# Side-chain swaps in a nanobody against a salmonid C2 domain protein

The target is a C2 domain-containing protein from Salmoninae, possibly just one domain of it: MGEIKVALKKEVKQEGDQLILEVLQCRNITYKFKSPDHLPDLYVKLYVVNVATQKRIIKKKTRVCRHDREPSFNETFRFSLNPTGHSLQLFLVSNGGKFMKKTLIGEAYIWLDKVDMRKRVVSWHKLLVSSTHNQS

The starting binder is a nanobody (VHH): QVQLVESGGGLVQAGGSLRLSCAASGFTVSGRIAAWYRQAPGKEREWVAAISPDGSATKYADSVKGRFTISRDNAKNTVYLQMNSLKPEDTAVYYCYVLTFEGYWGQGTQVTVSA

The two are predicted to dock like this:
Amino acid sequence: MGEIKVALKKEVKQEGDQLILEVLQCRNITYKFKSPDHLPDLYVKLYVVNVATQKRIIKKKTRVCRHDREPSFNETFRFSLNPTGHSLQLFLVSNGGKFMKKTLIGEAYIWLDKVDMRKRVVSWHKLLVSSTHNQS
Amino acid sequence: QVQLVESGGGLVQAGGSLRLSCAASGFTVSGRIAAWYRQAPGKEREWVAAISPDGSATKYADSVKGRFTISRDNAKNTVYLQMNSLKPEDTAVYYCYVLTFEGYWGQGTQVTVSA
Repeated sequence: MGEIKVALKKEVKQEGDQLILEVLQCRNITYKFKSPDHLPDLYVKLYVVNVATQKRIIKKKTRVCRHDREPSFNETFRFSLNPTGHSLQLFLVSNGGKFMKKTLIGEAYIWLDKVDMRKRVVSWHKLLVSSTHNQS
Repeated sequence: QVQLVESGGGLVQAGGSLRLSCAASGFTVSGRIAAWYRQAPGKEREWVAAISPDGSATKYADSVKGRFTISRDNAKNTVYLQMNSLKPEDTAVYYCYVLTFEGYWGQGTQVTVSA
């Protein structure tokens, strides 16, 4: 269903660890929009999730990338937390424009314990078919 | 319709083994984080184990390390929990959880470990 590129880094600061997430771009979005020539307005909604409790502890959104099937966001988010025991949920959302509902296009999940974040790590992650969208 | 269905629970003597299965329908578990939780009577639901999207990494609660193994078969759309060396304190309803936008829980399967 496409891919999302992110960068991850952990910084150790005097006041505690920081997780630094860059939401960079998407590619190969194969979602079938209303019309084959439709150019969507896309953004990423993201959550930091505690794996043990499954509690969404932080919510953020990128800016909207308008009229682009391969958006580049290049947006940086900083979180004051130790990444251990947490995951990222990334949701690609189509902002349907005037008078149209938002559509959840794809989902990506990153388990932060597996990422060696001592240096900036850049990687592509698969966007899964949205479970909510498939119901209609 | 989306469903997670746990199976494999039952009554077992202390020291015994059970294997729990969680079969998903209506959505794909491949590429998603999955986990097992349990809830004993009068207690809060507690995390037991989690497994990475490709199955290459696992994490366990301290109370079950070395005894329980979480696994997945993405081709069968199924998550497993192998429970060995069972103790009476493992008695609980066990729930499968697969990380999605809505967060899907199974209905649970009872595990009872007799002394």

The site combines target strand residues, including Q89, F91, E107, Y109, W111 and L128, with loop residues such as A52, Q54, R56 and D113. At the start, the binder's CDR1 reaches E107, Y109 and L128, and its CDR2 gathers around W111. CDR3 stretches from Q54 across Q89, F91 and Y109, while framework residues Y37 and W47 meet the target loop around A52.

Numbering runs sequentially along each chain and follows no antibody scheme. All structures and rankings here come from computation, so any statement about binding is a prediction rather than a measurement. Each variant is made from the working design, meaning the best one so far, and is compared with it.

## The CDR1 and CDR2 margins and the CDR3 tip

S30A, in CDR1, ranks about the same as the starting design and is not kept. Serine and alanine both just graze target L128, which suggests that the hydroxyl does little for the interface.

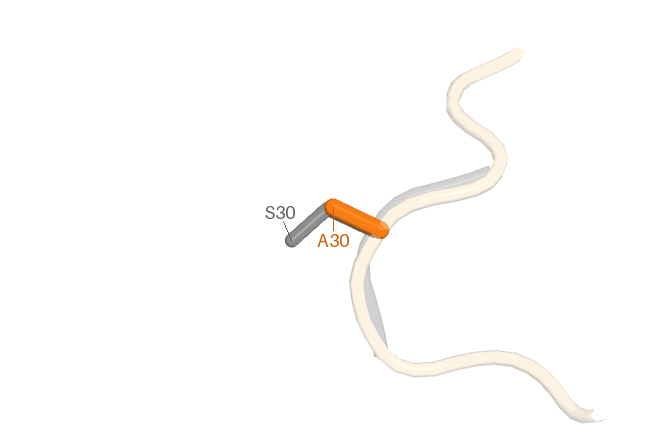
Binder S30A, with the old side chain gray and the new one orange; target residues, blue in these close-ups, are too distant to be drawn here. The close-ups each come from a single predicted structure, whose polar contacts are dashed; some don't hold up in repeat predictions, and the text doesn't count them.

F101R, in CDR3, ranks better and becomes the working design. Phenylalanine lies against target F91 and L104, with its backbone hydrogen-bonded to R56 and Y109. Arginine retains the F91 contact and the R56 bond, but in this model loses the L104 contact and the Y109 bond. Nearby, the binder's T100 backbone gains a hydrogen bond to target Q89, while binder L99 comes off Q89 and binder R32 loses its hydrogen bond to Y109.

Arginine's long hydrocarbon stem can cover an aromatic ring while its charged end stays solvated. That may suit this spot, although the gain could equally come from the loop resettling.

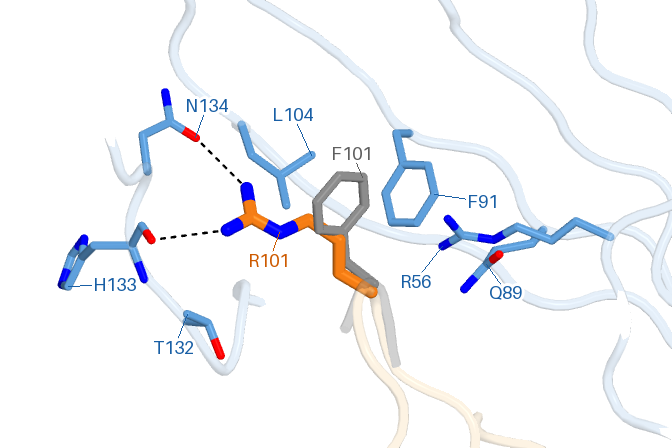
Binder F101R with target R56, Q89, F91, L104 and T132 through N134.

S56P, in CDR2, ranks worse, so serine stays. Its faint contact with target K114 disappears with proline. So small a loss explains little, and the cost may lie in the shape of the loop, since proline restricts the backbone and removes an amide hydrogen.

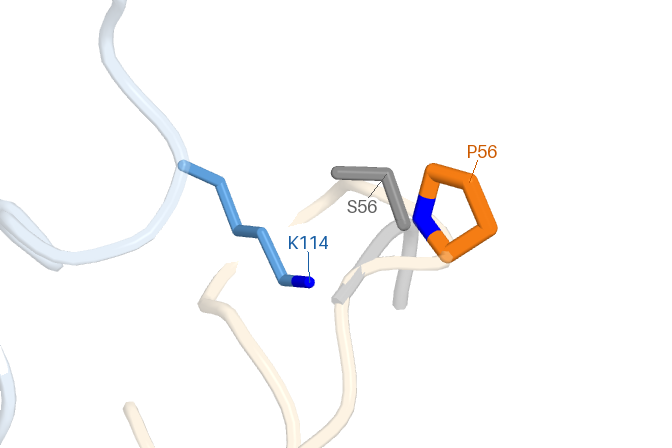
Binder S56P near target K114.

S30G, in CDR1, ranks better and joins F101R in the working design. Glycine only brushes target L128, just as serine does, so the contacts do not explain the gain. Alanine makes no difference here, which hints that what matters is removing the side chain altogether, perhaps to allow backbone angles that the other residues disfavor.

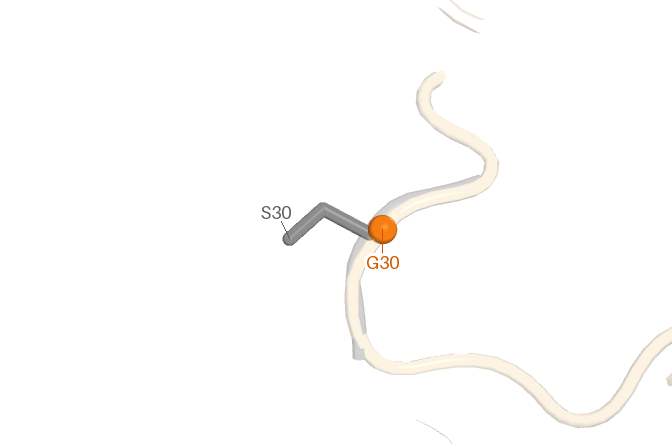
Binder S30G, with no target residue near enough to be drawn.

With G26T, also in CDR1, the ranking is essentially unchanged, and glycine is retained. G26 has no consistent contact with the target, and threonine only just reaches target Q135. Extending a side chain toward the edge of the site does not necessarily buy anything.

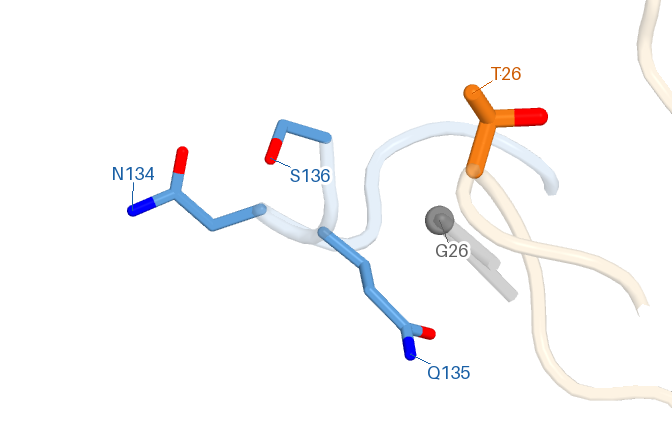
Binder G26T with target N134, Q135 and S136.

## CDR1 and CDR2 around target Y109 and W111

G31T, in CDR1, ranks far worse and is dropped. Glycine sits lightly against target Y109 and L128, whereas the threonine variant cannot be placed on the target with confidence. There are therefore no new contacts to interpret. A branched side chain may lack room, or may distort the backbone next to binder R32, which forms a salt bridge with target E107.

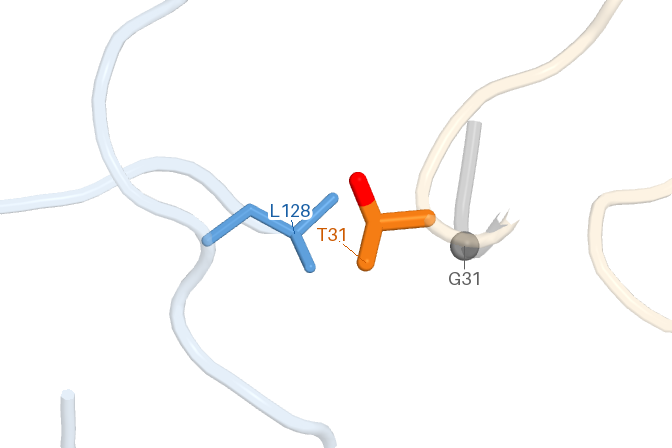
Binder G31T laid onto the earlier design's pose, beside target L128.

The CDR2 swap P53R also ranks far worse. In the working design, proline rests against target Y109, a common pairing of a compact ring with an aromatic side chain. Arginine leaves the complex without a reliable predicted arrangement. It plausibly brings too much length and charge to this surface while removing proline's restraint on the loop, and P53 stays.

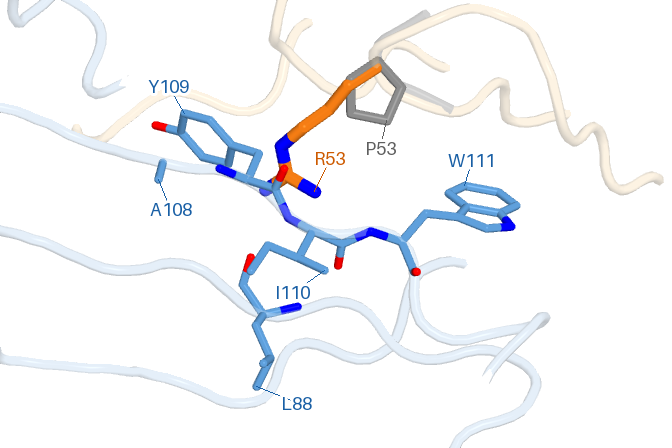
Binder P53R laid onto the earlier design's pose, with target L88 and A108 through W111.

Next door, S52I ranks far worse and is discarded. Serine fits against target W111, but with isoleucine no dependable binding mode emerges. A greasier residue can look attractive beside a tryptophan, yet it still has to fit. The likely problem is bulk, though loss of the hydroxyl could also matter to the loop.

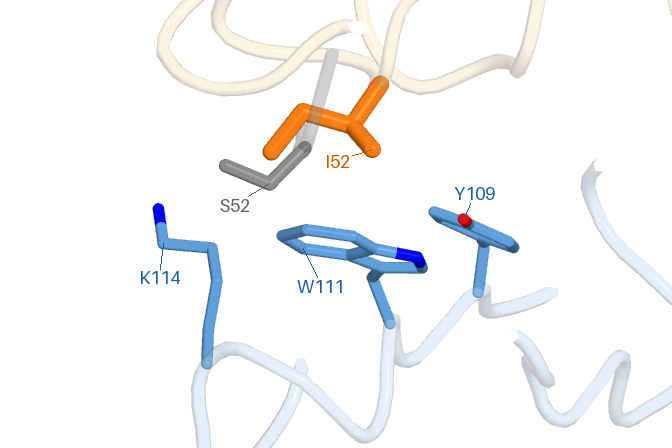
Binder S52I with target Y109, W111 and K114.

S56Y, in CDR2, ranks far worse than the working design and is not carried forward. Tyrosine gives up serine's light touch on target K114 and finds no lasting partner. Elsewhere, binder D54 gains a salt bridge to K114, binder Y37 settles against A52, and binder Y97 gains a hydrogen bond to Q54, but binder P53 loses its contact with Y109.

New contacts evidently do not guarantee a better ranking. Since both proline and tyrosine do worse at position 56, serine may help CDR2 hold a suitable shape.

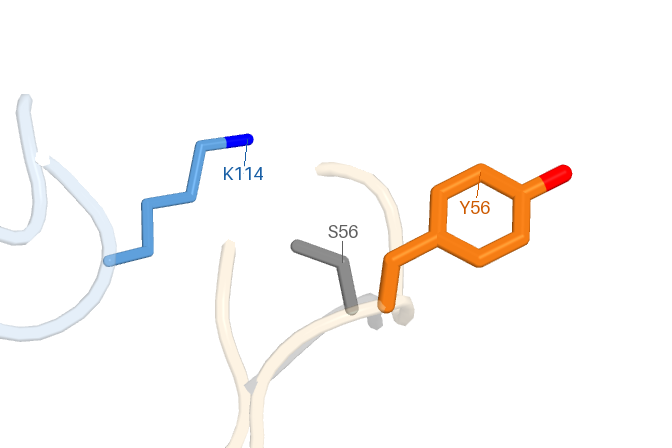
Binder S56Y near target K114.

A57G and T58S, made together in CDR2, rank better, and both enter the working design. A57 by this stage leans on target W111, which glycine only skims. T58 has a marginal contact with W111, and serine keeps that while also brushing target D113. Over in CDR3, binder Y104 gains contact with target Q135.

Each swap removes a methyl group, so the trimmed segment may let the nanobody seat itself a little differently. Neither is tested alone, so the credit belongs to the pair.

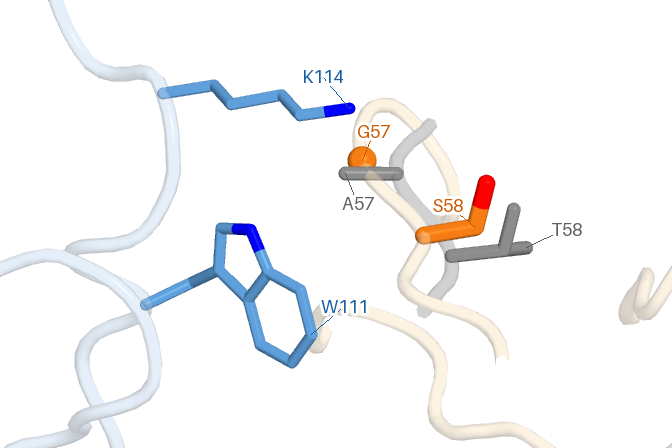
Binder A57G and T58S with target W111 and K114.

Back in CDR1, G31I ranks far worse, and glycine stays. Its light contacts with target Y109 and L128 give way to a model too uncertain to read. Polar threonine and nonpolar isoleucine fare alike, which points to size or backbone geometry more than polarity. Both branch at the beta carbon, however, so they do not show how an unbranched residue would behave.

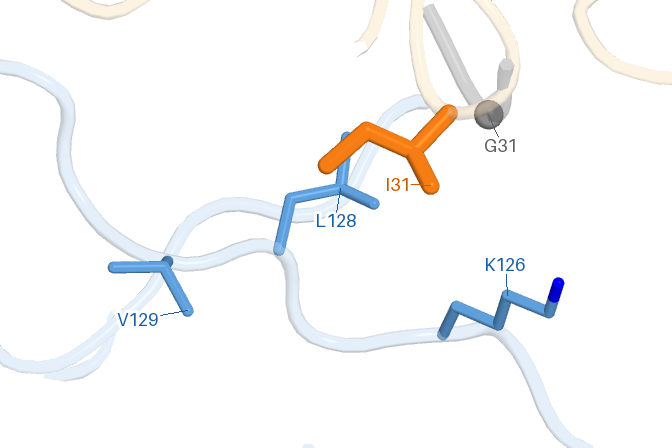
Binder G31I laid onto the earlier design's pose, with target K126, L128 and V129.

## Binder R32 and CDR3, from target E107 to Q54

R32K, in CDR1, ranks worse and is set aside. Arginine forms a salt bridge with target E107, hydrogen-bonds to the V129 backbone and lies along Y109 and L128. Lysine keeps the packing but loses the polar interactions. Binder L99 picks up target V49 and the T100 backbone bonds to target R56, while binder Y104 loses Q135.

Positive charge alone seems insufficient. Arginine's broad guanidinium group can serve several acceptors at once, in a geometry that the shorter lysine probably cannot match.

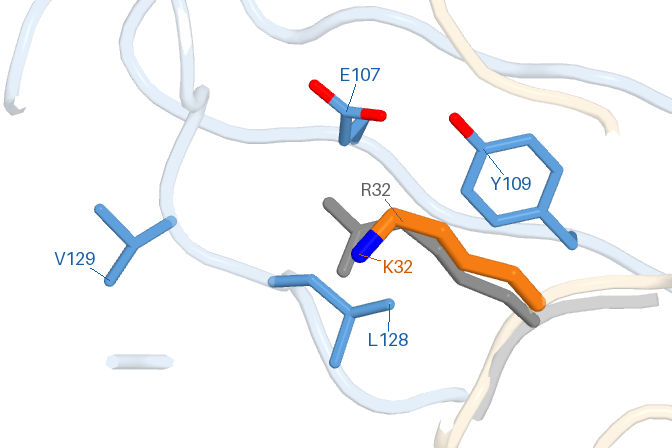
Binder R32K with target E107, Y109, L128 and V129.

The CDR3 pair Y97L and Y104F ranks worse, so both tyrosines remain. Leucine at 97 still sits against target Q54, as tyrosine does. Y104 hydrogen-bonds to target S131 and nestles against S131 and Q135, whereas phenylalanine contacts H133 instead. Binder I33 gains contact with target Y109 and binder L99 with Q54, but the T100 backbone bond to target Q89 goes.

The missing hydroxyl at 104 is a tempting explanation. With the swaps made together, though, losing the ring at 97 could matter just as much.

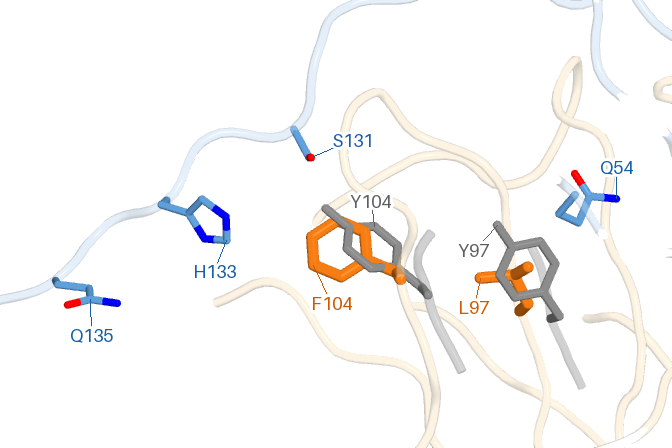
Binder Y97L and Y104F with target Q54, S131, H133 and Q135.

T100E, in CDR3, ranks worse and is not adopted. Glutamate preserves threonine's backbone bond to target Q89 and adds packing and hydrogen bonding with S131. It also puts a negative charge close to target E107, and binder Y104 loses its contact with Q135. Repulsion from E107 plausibly outweighs the additions, so check the charges around a position as well as its possible hydrogen bond partners.

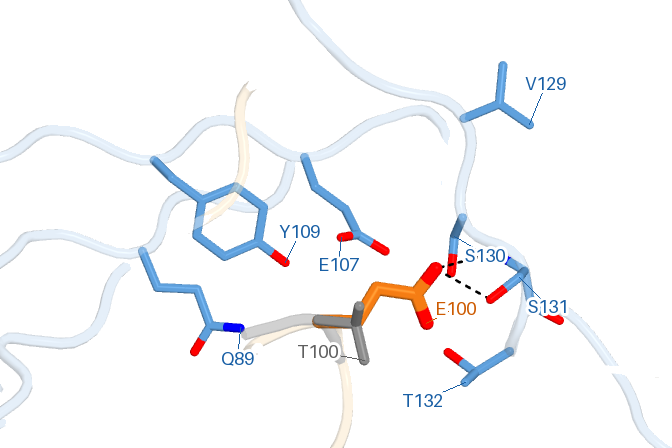
Binder T100E with target Q89, E107, Y109 and V129 through T132.

Combining I51V in CDR2 with L99P in CDR3 gives a variant that ranks worse, and neither swap is kept. Position 51 makes only glancing contact with target W111 either way. L99 presses against target Y109, while proline merely skirts Q54, Q89 and Y109. The binder's T100 backbone bond moves from target Q89 to R56, binder R101 loses F91, and binder Y104 loses Q135. Framework Y37 gains a bond to the target's T53 backbone.

This pattern suggests that proline reshapes CDR3, but a contribution from I51V cannot be excluded.

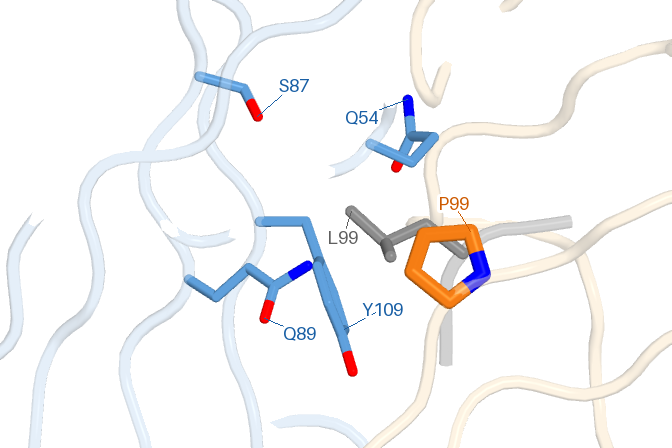
Binder L99P with target Q54, S87, Q89 and Y109.

## The interface as a whole

The best design overall carries S30G, A57G, T58S and F101R. It ranks far better than the start, and its interface is predicted with confidence.

Its sequence is: QVQLVESGGGLVQAGGSLRLSCAASGFTVGGRIAAWYRQAPGKEREWVAAISPDGSGSKYADSVKGRFTISRDNAKNTVYLQMNSLKPEDTAVYYCYVLTREGYWGQGTQVTVSA

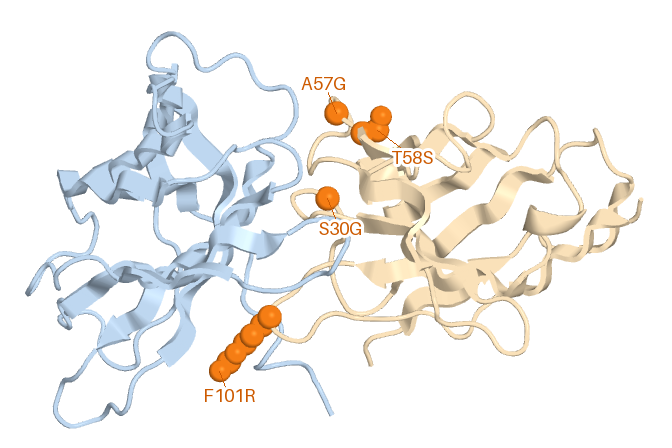
The final complex, with the target pale blue, the binder pale orange and the side chains that differ from the start as orange spheres.

The predictions favor a close fit over the target's aromatic strand residues. Binder I33, A50, S52 and K59 surround W111, while R32, P53 and L99 cover Y109. The neighboring acids are met by positive side chains: arginine in preference to lysine at 32 for target E107, and K59 for target D113. Binder Y37, W47 and Y97 hold the target loop at A52 and Q54. Positions 33, 37, 47, 50 and 59 are never varied, so their roles rest on modelled contacts alone.

In CDR3, the models prefer arginine to phenylalanine at 101, where it contacts both target F91 and L104 in the final complex. They also favor uncharged threonine at 100, with its backbone bonded to target Q89. Paired swaps give more tentative support for leucine at 99 and tyrosines at 97 and 104, with Y104 reaching target S131 and Q135.

In CDR1 and CDR2, the predictions lean toward small residues: glycine at 30 and 31, serine at 52 and 56, and G57 together with S58. They argue against branched bulk at 31 or 52, arginine at 53, proline or tyrosine at 56, and a negative charge at 100 beside target E107.